Nanobody edits against a bacterial nucleotidyltransferase domain-containing protein

Target sequence: MLTDDMKEELVGRIKSAERIDKIFLFGSEAAGTAGPGSDIDLLVVLDKMTMPSSFQERSANYLLISRAIRDIEKKHPIDLLVYTRPEFEKIKASGSLFVQRVLREGIELS

Starting nanobody, the binder (both chains numbered sequentially): QVQLVETGGGLVQPGGSLRLSCTASGFTGFIHMMTWYRQAPGKQRELVAVIDILLDEINYTDSVRGRFTISRDNTKNMVYLQMNSLKPEDTAVYYCNVFFNTSWGQGTQVTVSS

Predicted complex (target, then binder):
Amino acid sequence: MLTDDMKEELVGRIKSAERIDKIFLFGSEAAGTAGPGSDIDLLVVLDKMTMPSSFQERSANYLLISRAIRDIEKKHPIDLLVYTRPEFEKIKASGSLFVQRVLREGIELS
Amino acid sequence: QVQLVETGGGLVQPGGSLRLSCTASGFTGFIHMMTWYRQAPGKQRELVAVIDILLDEINYTDSVRGRFTISRDNTKNMVYLQMNSLKPEDTAVYYCNVFFNTSWGQGTQVTVSS
Repeated sequence: MLTDDMKEELVGRIKSAERIDKIFLFGSEAAGTAGPGSDIDLLVVLDKMTMPSSFQERSANYLLISRAIRDIEKKHPIDLLVYTRPEFEKIKASGSLFVQRVLREGIELS
Repeated sequence: QVQLVETGGGLVQPGGSLRLSCTASGFTGFIHMMTWYRQAPGKQRELVAVIDILLDEINYTDSVRGRFTISRDNTKNMVYLQMNSLKPEDTAVYYCNVFFNTSWGQGTQVTVSS
């Protein structure tokens, strides 16, 4: 189970790396069903108002956040998703079952 | 640690077809983006195709658009690259990857030669 101290550390590192709209914890940690070896599942929405224009720009956004939490990831596997606000709105509008589950079952940490 | 296994390469004549397969394992989360790259001898690895099921986006590099099709089996963490109308310039080792993974598989050789 992910502790409150670890949640606060994750949030603090992510917010120090970039301007953040939302951080969602989802998956087994959010559902309270996490066991030994469970991944920490995070979806981070950056406070950016533009759609990335290239795969390289998407990669750079991801790496900003990934680098900030790398030391925690070494101890606890983290499944990280990083999107800008327009990307997240597009994903929500698609009606994806995955995103519906994140919004319904996830815990907003920010 | 993600492990990637590419299969389906081979020797084919110009105008022929091949279907590449990629299995990703060792990742416990939801794999929403998968990619194909290729590397010809003496060249840098280049992006060929990407599928992102959350953004509902499929993109190709210009040189393969209309000839190659990326697709995914959502139930098996598998991605495919259907390659039609193959040209000698498509000769390369083909690699798959998942979004932002820095490790690579062995790749699968595609050779288009008369």

All structures and binding effects here are model predictions, and experiments might show something different.

Problem: With the starting binder as the baseline, what does N101S in CDR3 do?

Solution: Computed binding goes down. Binder N101 has no stable contact with the target, yet the serine mutant cannot be placed with confidence. The contacts do not explain the loss.

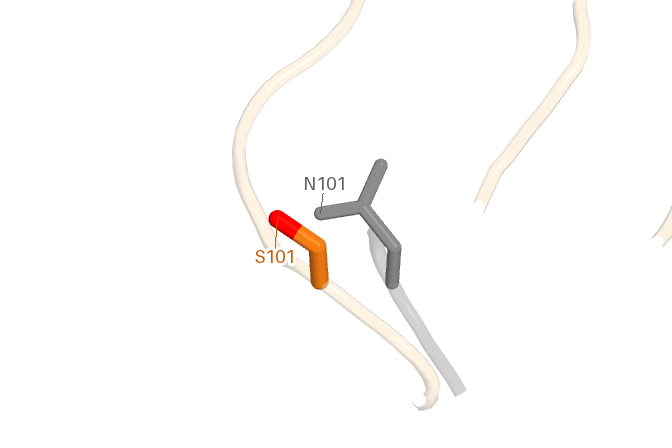
N101S, with no target residue near enough to draw; close-ups show old side chains in gray, new ones in orange and target residues in blue. Only one of the repeated predictions is pictured each time, with dashes for its possible hydrogen bonds; the text follows the consensus of the predictions, so the two can differ.

Problem: How does the binder fare with F100Y and T102D in CDR3?

Solution: The pair is strongly disfavored by the calculation. Binder F100 lies against target R58, S59 and Y62, while T102 makes no lasting contact. The mutant has no reliable pose, and the added hydroxyl and added charge cannot be judged separately.

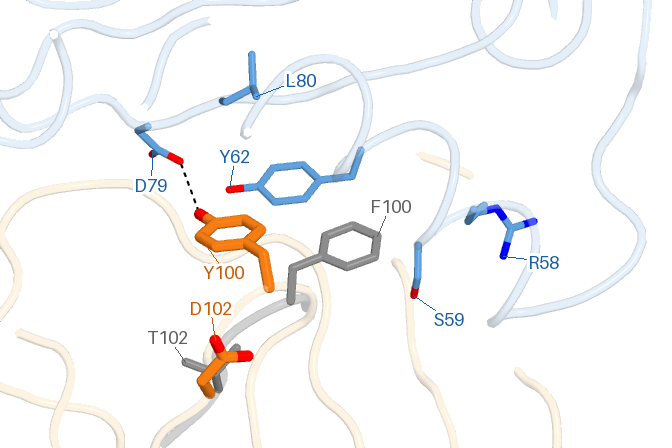
F100Y and T102D with target R58, S59, Y62, D79 and L80.

Problem: What follows from G29T in CDR1?

Solution: The predicted effect is negative. Binder G29 only grazes target D39 and D79, and with threonine the binding position becomes uncertain. The loop may need glycine's small size or backbone freedom.

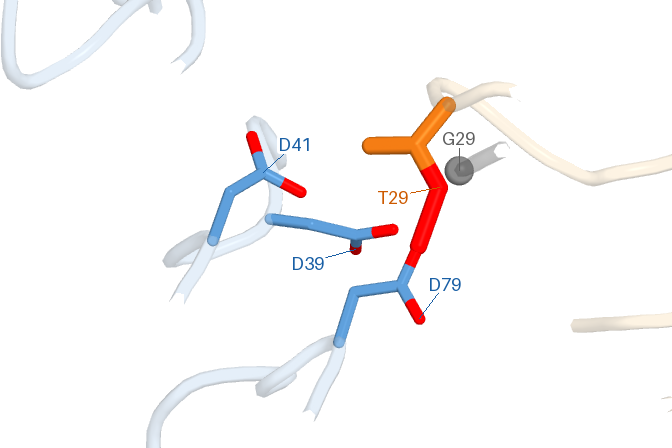
G29T with target D39, D41 and D79.

Problem: What is the effect of F27D in CDR1?

Solution: It is predicted to be deleterious. Binder F27 rests on target D79, and the mutant has no dependable pose. Replacing the ring with a carboxylate near another carboxylate plausibly trades packing for repulsion.

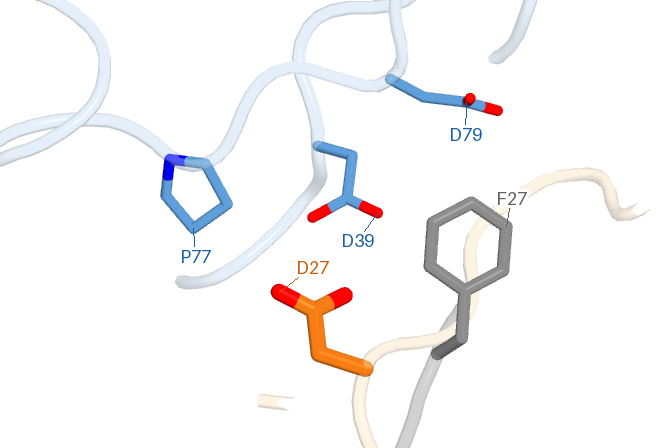
F27D, overlaid on the baseline pose, with target D39, P77 and D79.

Problem: How do F99D and F100I in CDR3 compare with the baseline?

Solution: Computed binding falls sharply. Binder F99 just brushes target F55, whereas F100 covers the helix bearing target R58, S59 and Y62. The mutant cannot be positioned reliably. Isoleucine may cover that helix poorly, though the new charge at 99 could also contribute.

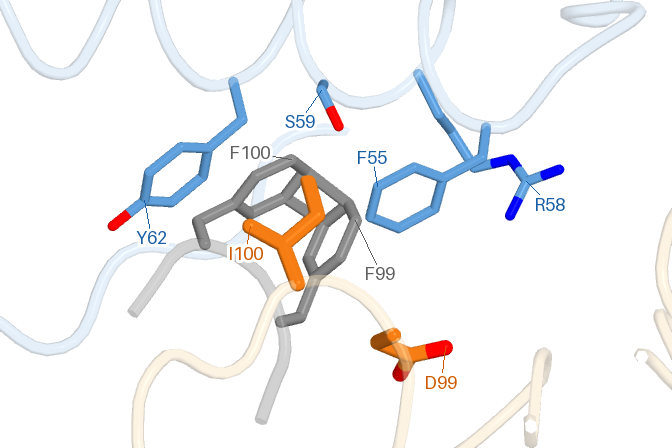
F99D and F100I with target F55, R58, S59 and Y62.

Problem: What happens with M33D in CDR1 and D52V in CDR2?

Solution: The predicted effect is strongly negative. In the baseline, binder M33 sits against target F55 and binder D52 forms a salt bridge with target R58. No trustworthy pose emerges for the mutant. Either placing a charge beside a hydrophobic ring or removing the arginine's partner could be responsible.

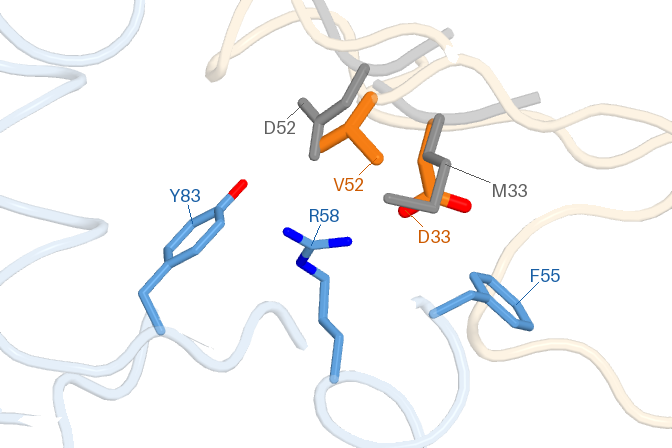
M33D and D52V with target F55, R58 and Y83.

Problem: What do F99N and F100Y in CDR3 do together?

Solution: They are strongly favored by the calculation, and this mutant becomes the baseline. Binder position 99 swaps a glancing contact with target F55 for one with target Y62. The ring at 100 keeps target S59 and Y62 but now meets F55 in place of R58. Binder L55 also reaches target K90, while binder F27 leaves target D79.

A small polar residue at 99 may let the neighboring ring settle better, although neither edit is isolated. F100Y also appeared in the strongly disfavored pair with T102D, so tyrosine does not guarantee a gain.

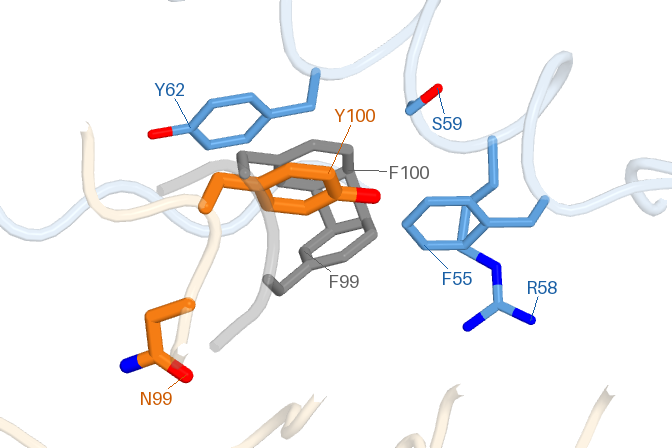
F99N and F100Y with target F55, R58, S59 and Y62.

Problem: How does the new baseline respond to D52K in CDR2 and Y100W in CDR3?

Solution: Computed binding drops steeply. Binder D52 lies against target R58 and pairs with its charge, and Y100 contacts target F55, S59 and Y62. The mutant's placement is uncertain. Lysine could repel the arginine, and tryptophan could be too bulky for its site.

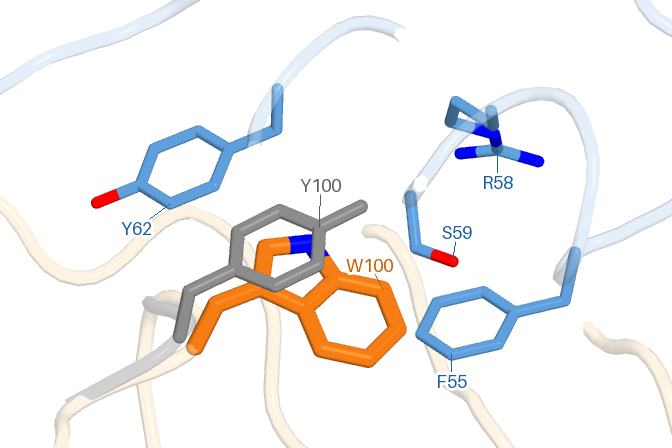
Y100W, overlaid on the baseline pose, with target F55, R58, S59 and Y62.

Problem: What comes of G29Y and M33P in CDR1?

Solution: The calculation disfavors them. Binder Y29 reaches target F26 and F98, far from glycine's light contacts with target D39 and D79. Binder P33 gives up methionine's packing on target F55 and only skims target R58.

Binder I31 gains contacts with target L81 and F98, and binder H32 moves its hydrogen bond from target Y83 to D79. Binder T28 loses its hydrogen bond to target D39, and binder F30 leaves target F98. The new contacts apparently fail to repay those lost.

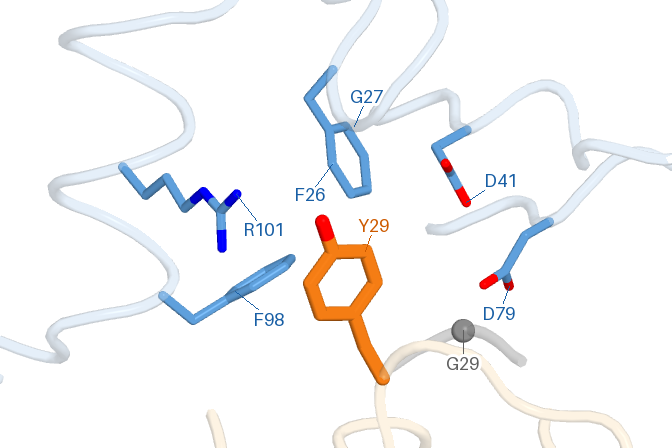
G29Y with target F26, D41, D79 and F98.

Problem: What does T35I in CDR1 do?

Solution: Computed binding goes down. Binder T35 touches target F55, but isoleucine holds no stable target contact. Binder M33 also loses target F55, and binder H32 loses its hydrogen bond to target Y83, although binder L55 gains target R58. The larger side chain probably disturbs the fit around the target's ring, despite being more hydrophobic.

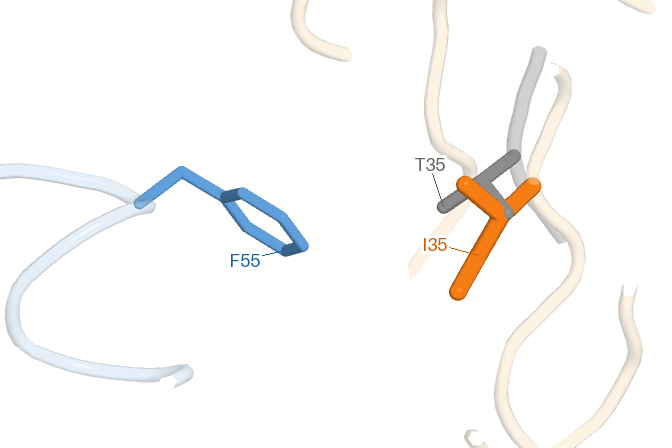
T35I with target F55.

Problem: How do L55N in CDR2 and N99R in CDR3 fare?

Solution: They are predicted to be highly deleterious. Binder L55 nestles among target Y83, E87, K90 and I91, while N99 is only lightly in touch with target Y62. The mutant lacks a reliable pose. Asparagine would offer less nonpolar surface than leucine, but the arginine may share the blame.

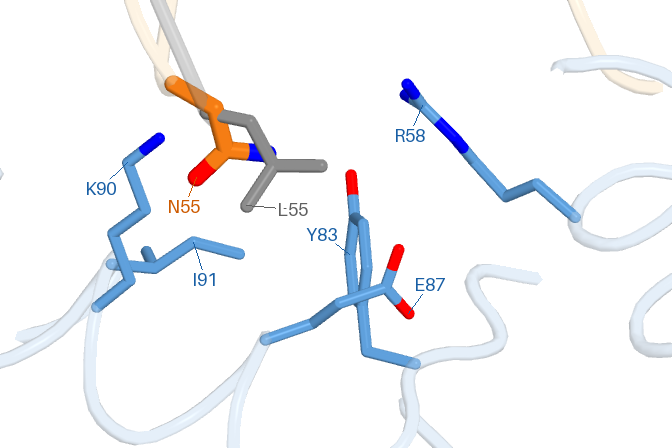
L55N, overlaid on the baseline pose, with target R58, Y83, E87, K90 and I91.

Problem: What is the effect of Y100I in CDR3?

Solution: Computed binding falls a long way. Binder Y100 spans target F55, S59 and Y62, whereas isoleucine keeps only Y62. A new hydrogen bond from binder N99 to target D79 does not compensate. Because this edit stands alone, it is good evidence that a flat ring suits the site better than a branched aliphatic chain.

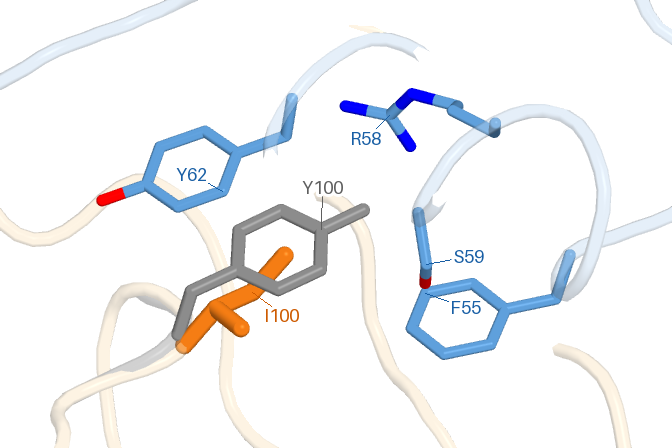
Y100I with target F55, R58, S59 and Y62.

Problem: What happens with L54S in CDR2 and Y100R in CDR3?

Solution: The pair is heavily disfavored by the calculation, and its pose is uncertain. Binder L54 fills a hydrophobic patch formed by target Y83, I91 and F98, which serine is probably too small and polar to cover. Arginine meanwhile replaces the ring that lies on target F55, S59 and Y62. Either change could be costly.

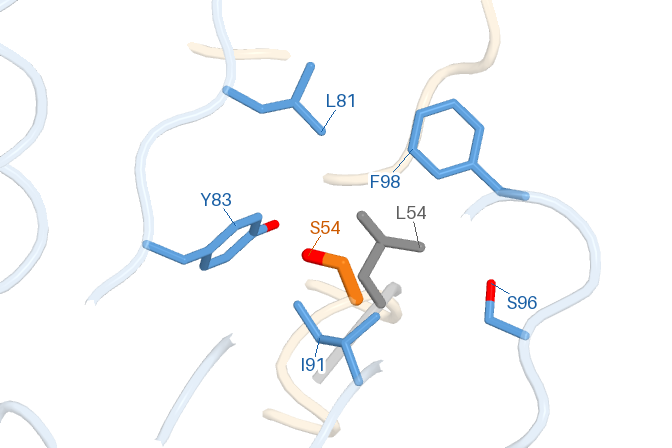
L54S, overlaid on the baseline pose, with target L81, Y83, I91 and F98.

Problem: What follows from G29D in CDR1 and Y100A in CDR3?

Solution: The predicted effect is very negative, with no dependable pose. Aspartate at binder position 29 would bring negative charge near target D39 and D79. Alanine removes the ring from target F55, S59 and Y62. The result agrees with the single edits at both positions but does not divide the cost between them.

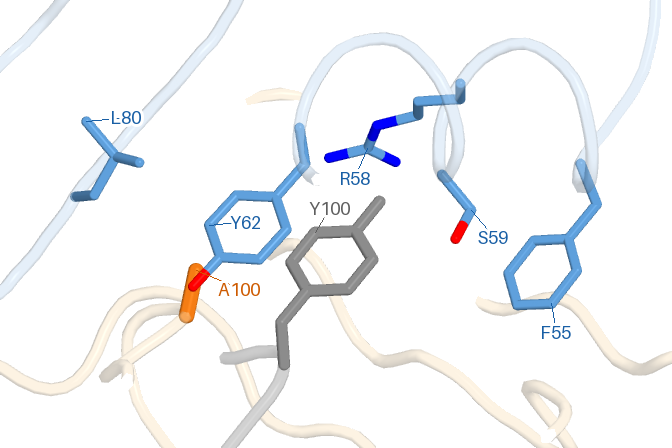
Y100A with target F55, R58, S59, Y62 and L80.

Problem: What does E57Q in CDR2 do?

Solution: It is predicted to be neutral, and the baseline stays. Binder E57 forms salt bridges with target R58 and K90, while glutamine only brushes them. These bridges seem to add little, perhaps because pairing the charges barely repays the cost of drawing them away from water.

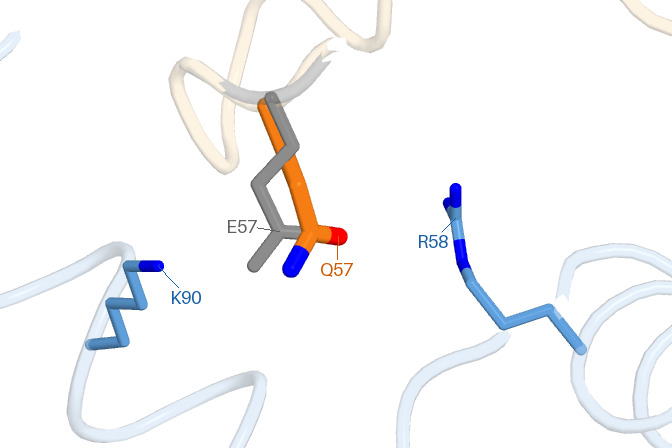
E57Q with target R58 and K90.

Problem: How do G29I in CDR1 and L55F in CDR2 compare with the baseline?

Solution: Computed binding goes down sharply. Binder I29 presses on target F26, D79 and L81, where glycine made little contact. The binder's new F55 retains target E87, K90 and I91 but loses Y83. The binder shifts, pulling its H32 off target L81 and its L54 off target Y83 and F98. Extra bulk at either site may displace it from this hydrophobic surface.

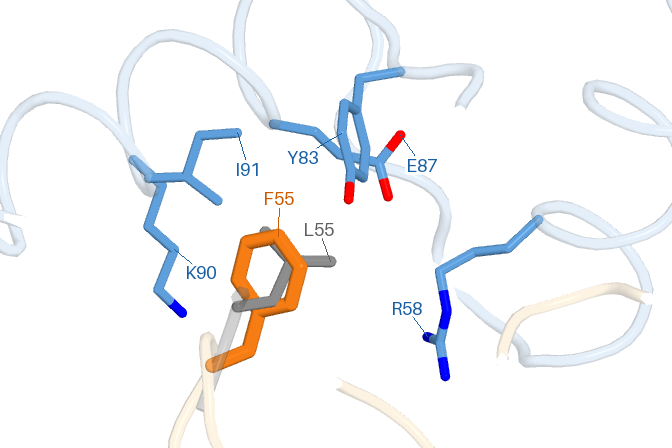
L55F with target R58, Y83, E87, K90 and I91.

Problem: What comes of H32K in CDR1 and Y100R in CDR3?

Solution: They are predicted to be strongly deleterious. Binder K32 keeps target L81, adds target F98 and forms a salt bridge with target D79, but lacks histidine's hydrogen bond to target Y83. Binder R100 retains only target Y62.

The pose moves, with binder N59 taking up contact with target F55 as binder M33 loses it, and binder T28 no longer bonds to target D39. The new salt bridge appears insufficient to offset these losses.

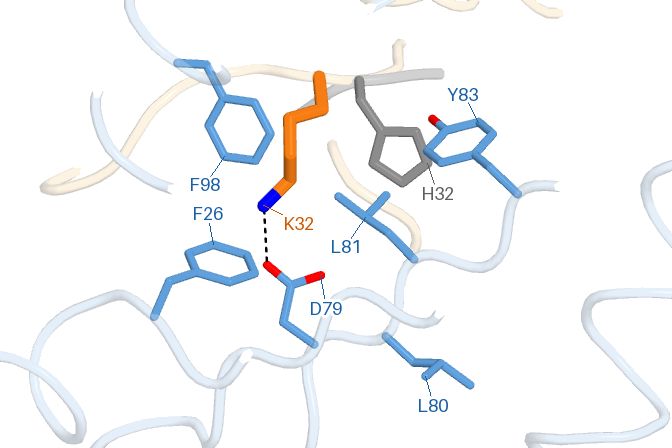
H32K with target D79, L81, Y83 and F98.

Problem: What do E57D in CDR2 and Y100F in CDR3 do together?

Solution: Computed binding goes up, and both edits enter the baseline. The shorter binder D57 loses the salt bridges to target R58 and K90, which E57Q suggested were dispensable. Binder F100 contacts target F55, S59 and Y62 just as tyrosine did, so the hydroxyl seems unnecessary. The contacts do not explain the gain or show which edit supplies it.

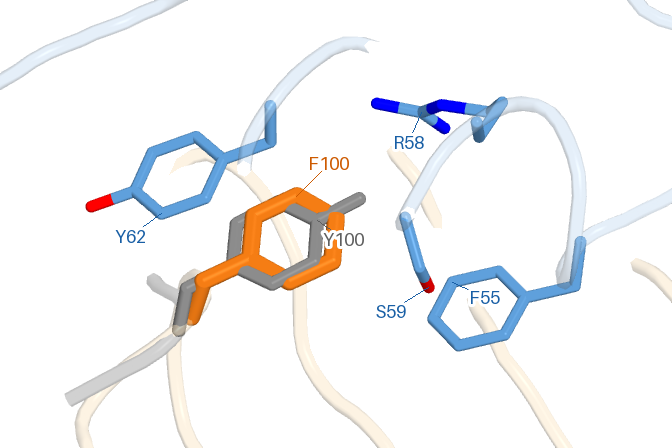
Y100F with target F55, R58, S59 and Y62.

Problem: What is the effect of D52Y in CDR2?

Solution: It is predicted to be beneficial, and the edit is carried forward. Binder D52 had a salt bridge with target R58 and a hydrogen bond to target Y83. Tyrosine instead lies against R58, while binder D57 takes over the salt bridge. Binder T35 and F100 lose contact with target F55. The gain may come from giving the arginine both an aromatic face and a charged partner.

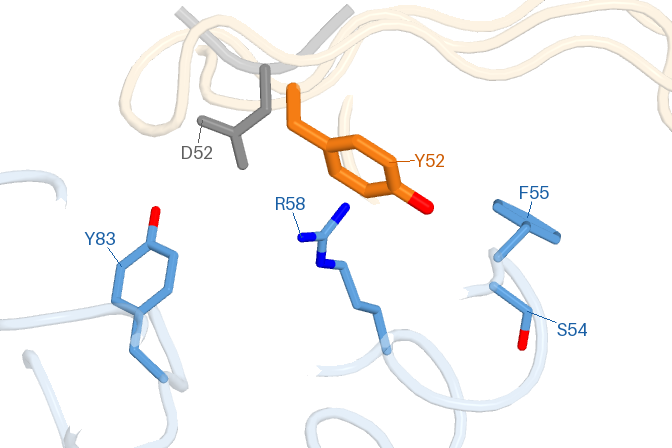
D52Y with target S54, F55, R58 and Y83.

This last mutant is the best design overall, with a confidently modelled interface and predicted binding far above that of the start. It carries D52Y, E57D and F99N, with position 100 back at phenylalanine.

Final binder: QVQLVETGGGLVQPGGSLRLSCTASGFTGFIHMMTWYRQAPGKQRELVAVIYILLDDINYTDSVRGRFTISRDNTKNMVYLQMNSLKPEDTAVYYCNVNFNTSWGQGTQVTVSS

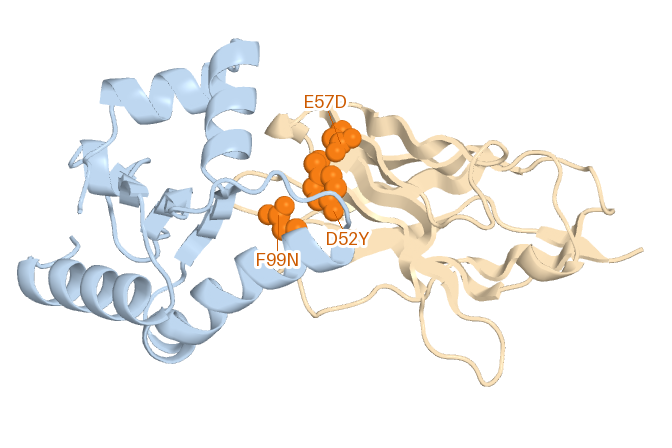
The final complex, with the target in pale blue, the binder in pale orange and side chains that differ from the start as orange spheres.

For this target, the predictions favor a largely hydrophobic interface. Binder L54 and L55 cover target Y83 and I91, binder F30 and L54 meet target F98, and binder H32 rests on target L81. Binder M33, V50 and framework L47 surround target F55. Among the polar contacts, binder T28 hydrogen-bonds to target D39, and target R58 is served by an aromatic ring at binder position 52 alongside aspartate at 57.

The calculations also favor phenylalanine or tyrosine at binder position 100, against target S59 and Y62, and the best designs have asparagine beside it at 99. They favor keeping binder F27, G29, T35 and N101, and avoiding a nonaromatic residue at 100. More tentatively, since these edits came in pairs, they disfavor polar replacements for binder M33, L54 and L55, and positive charge at binder position 52.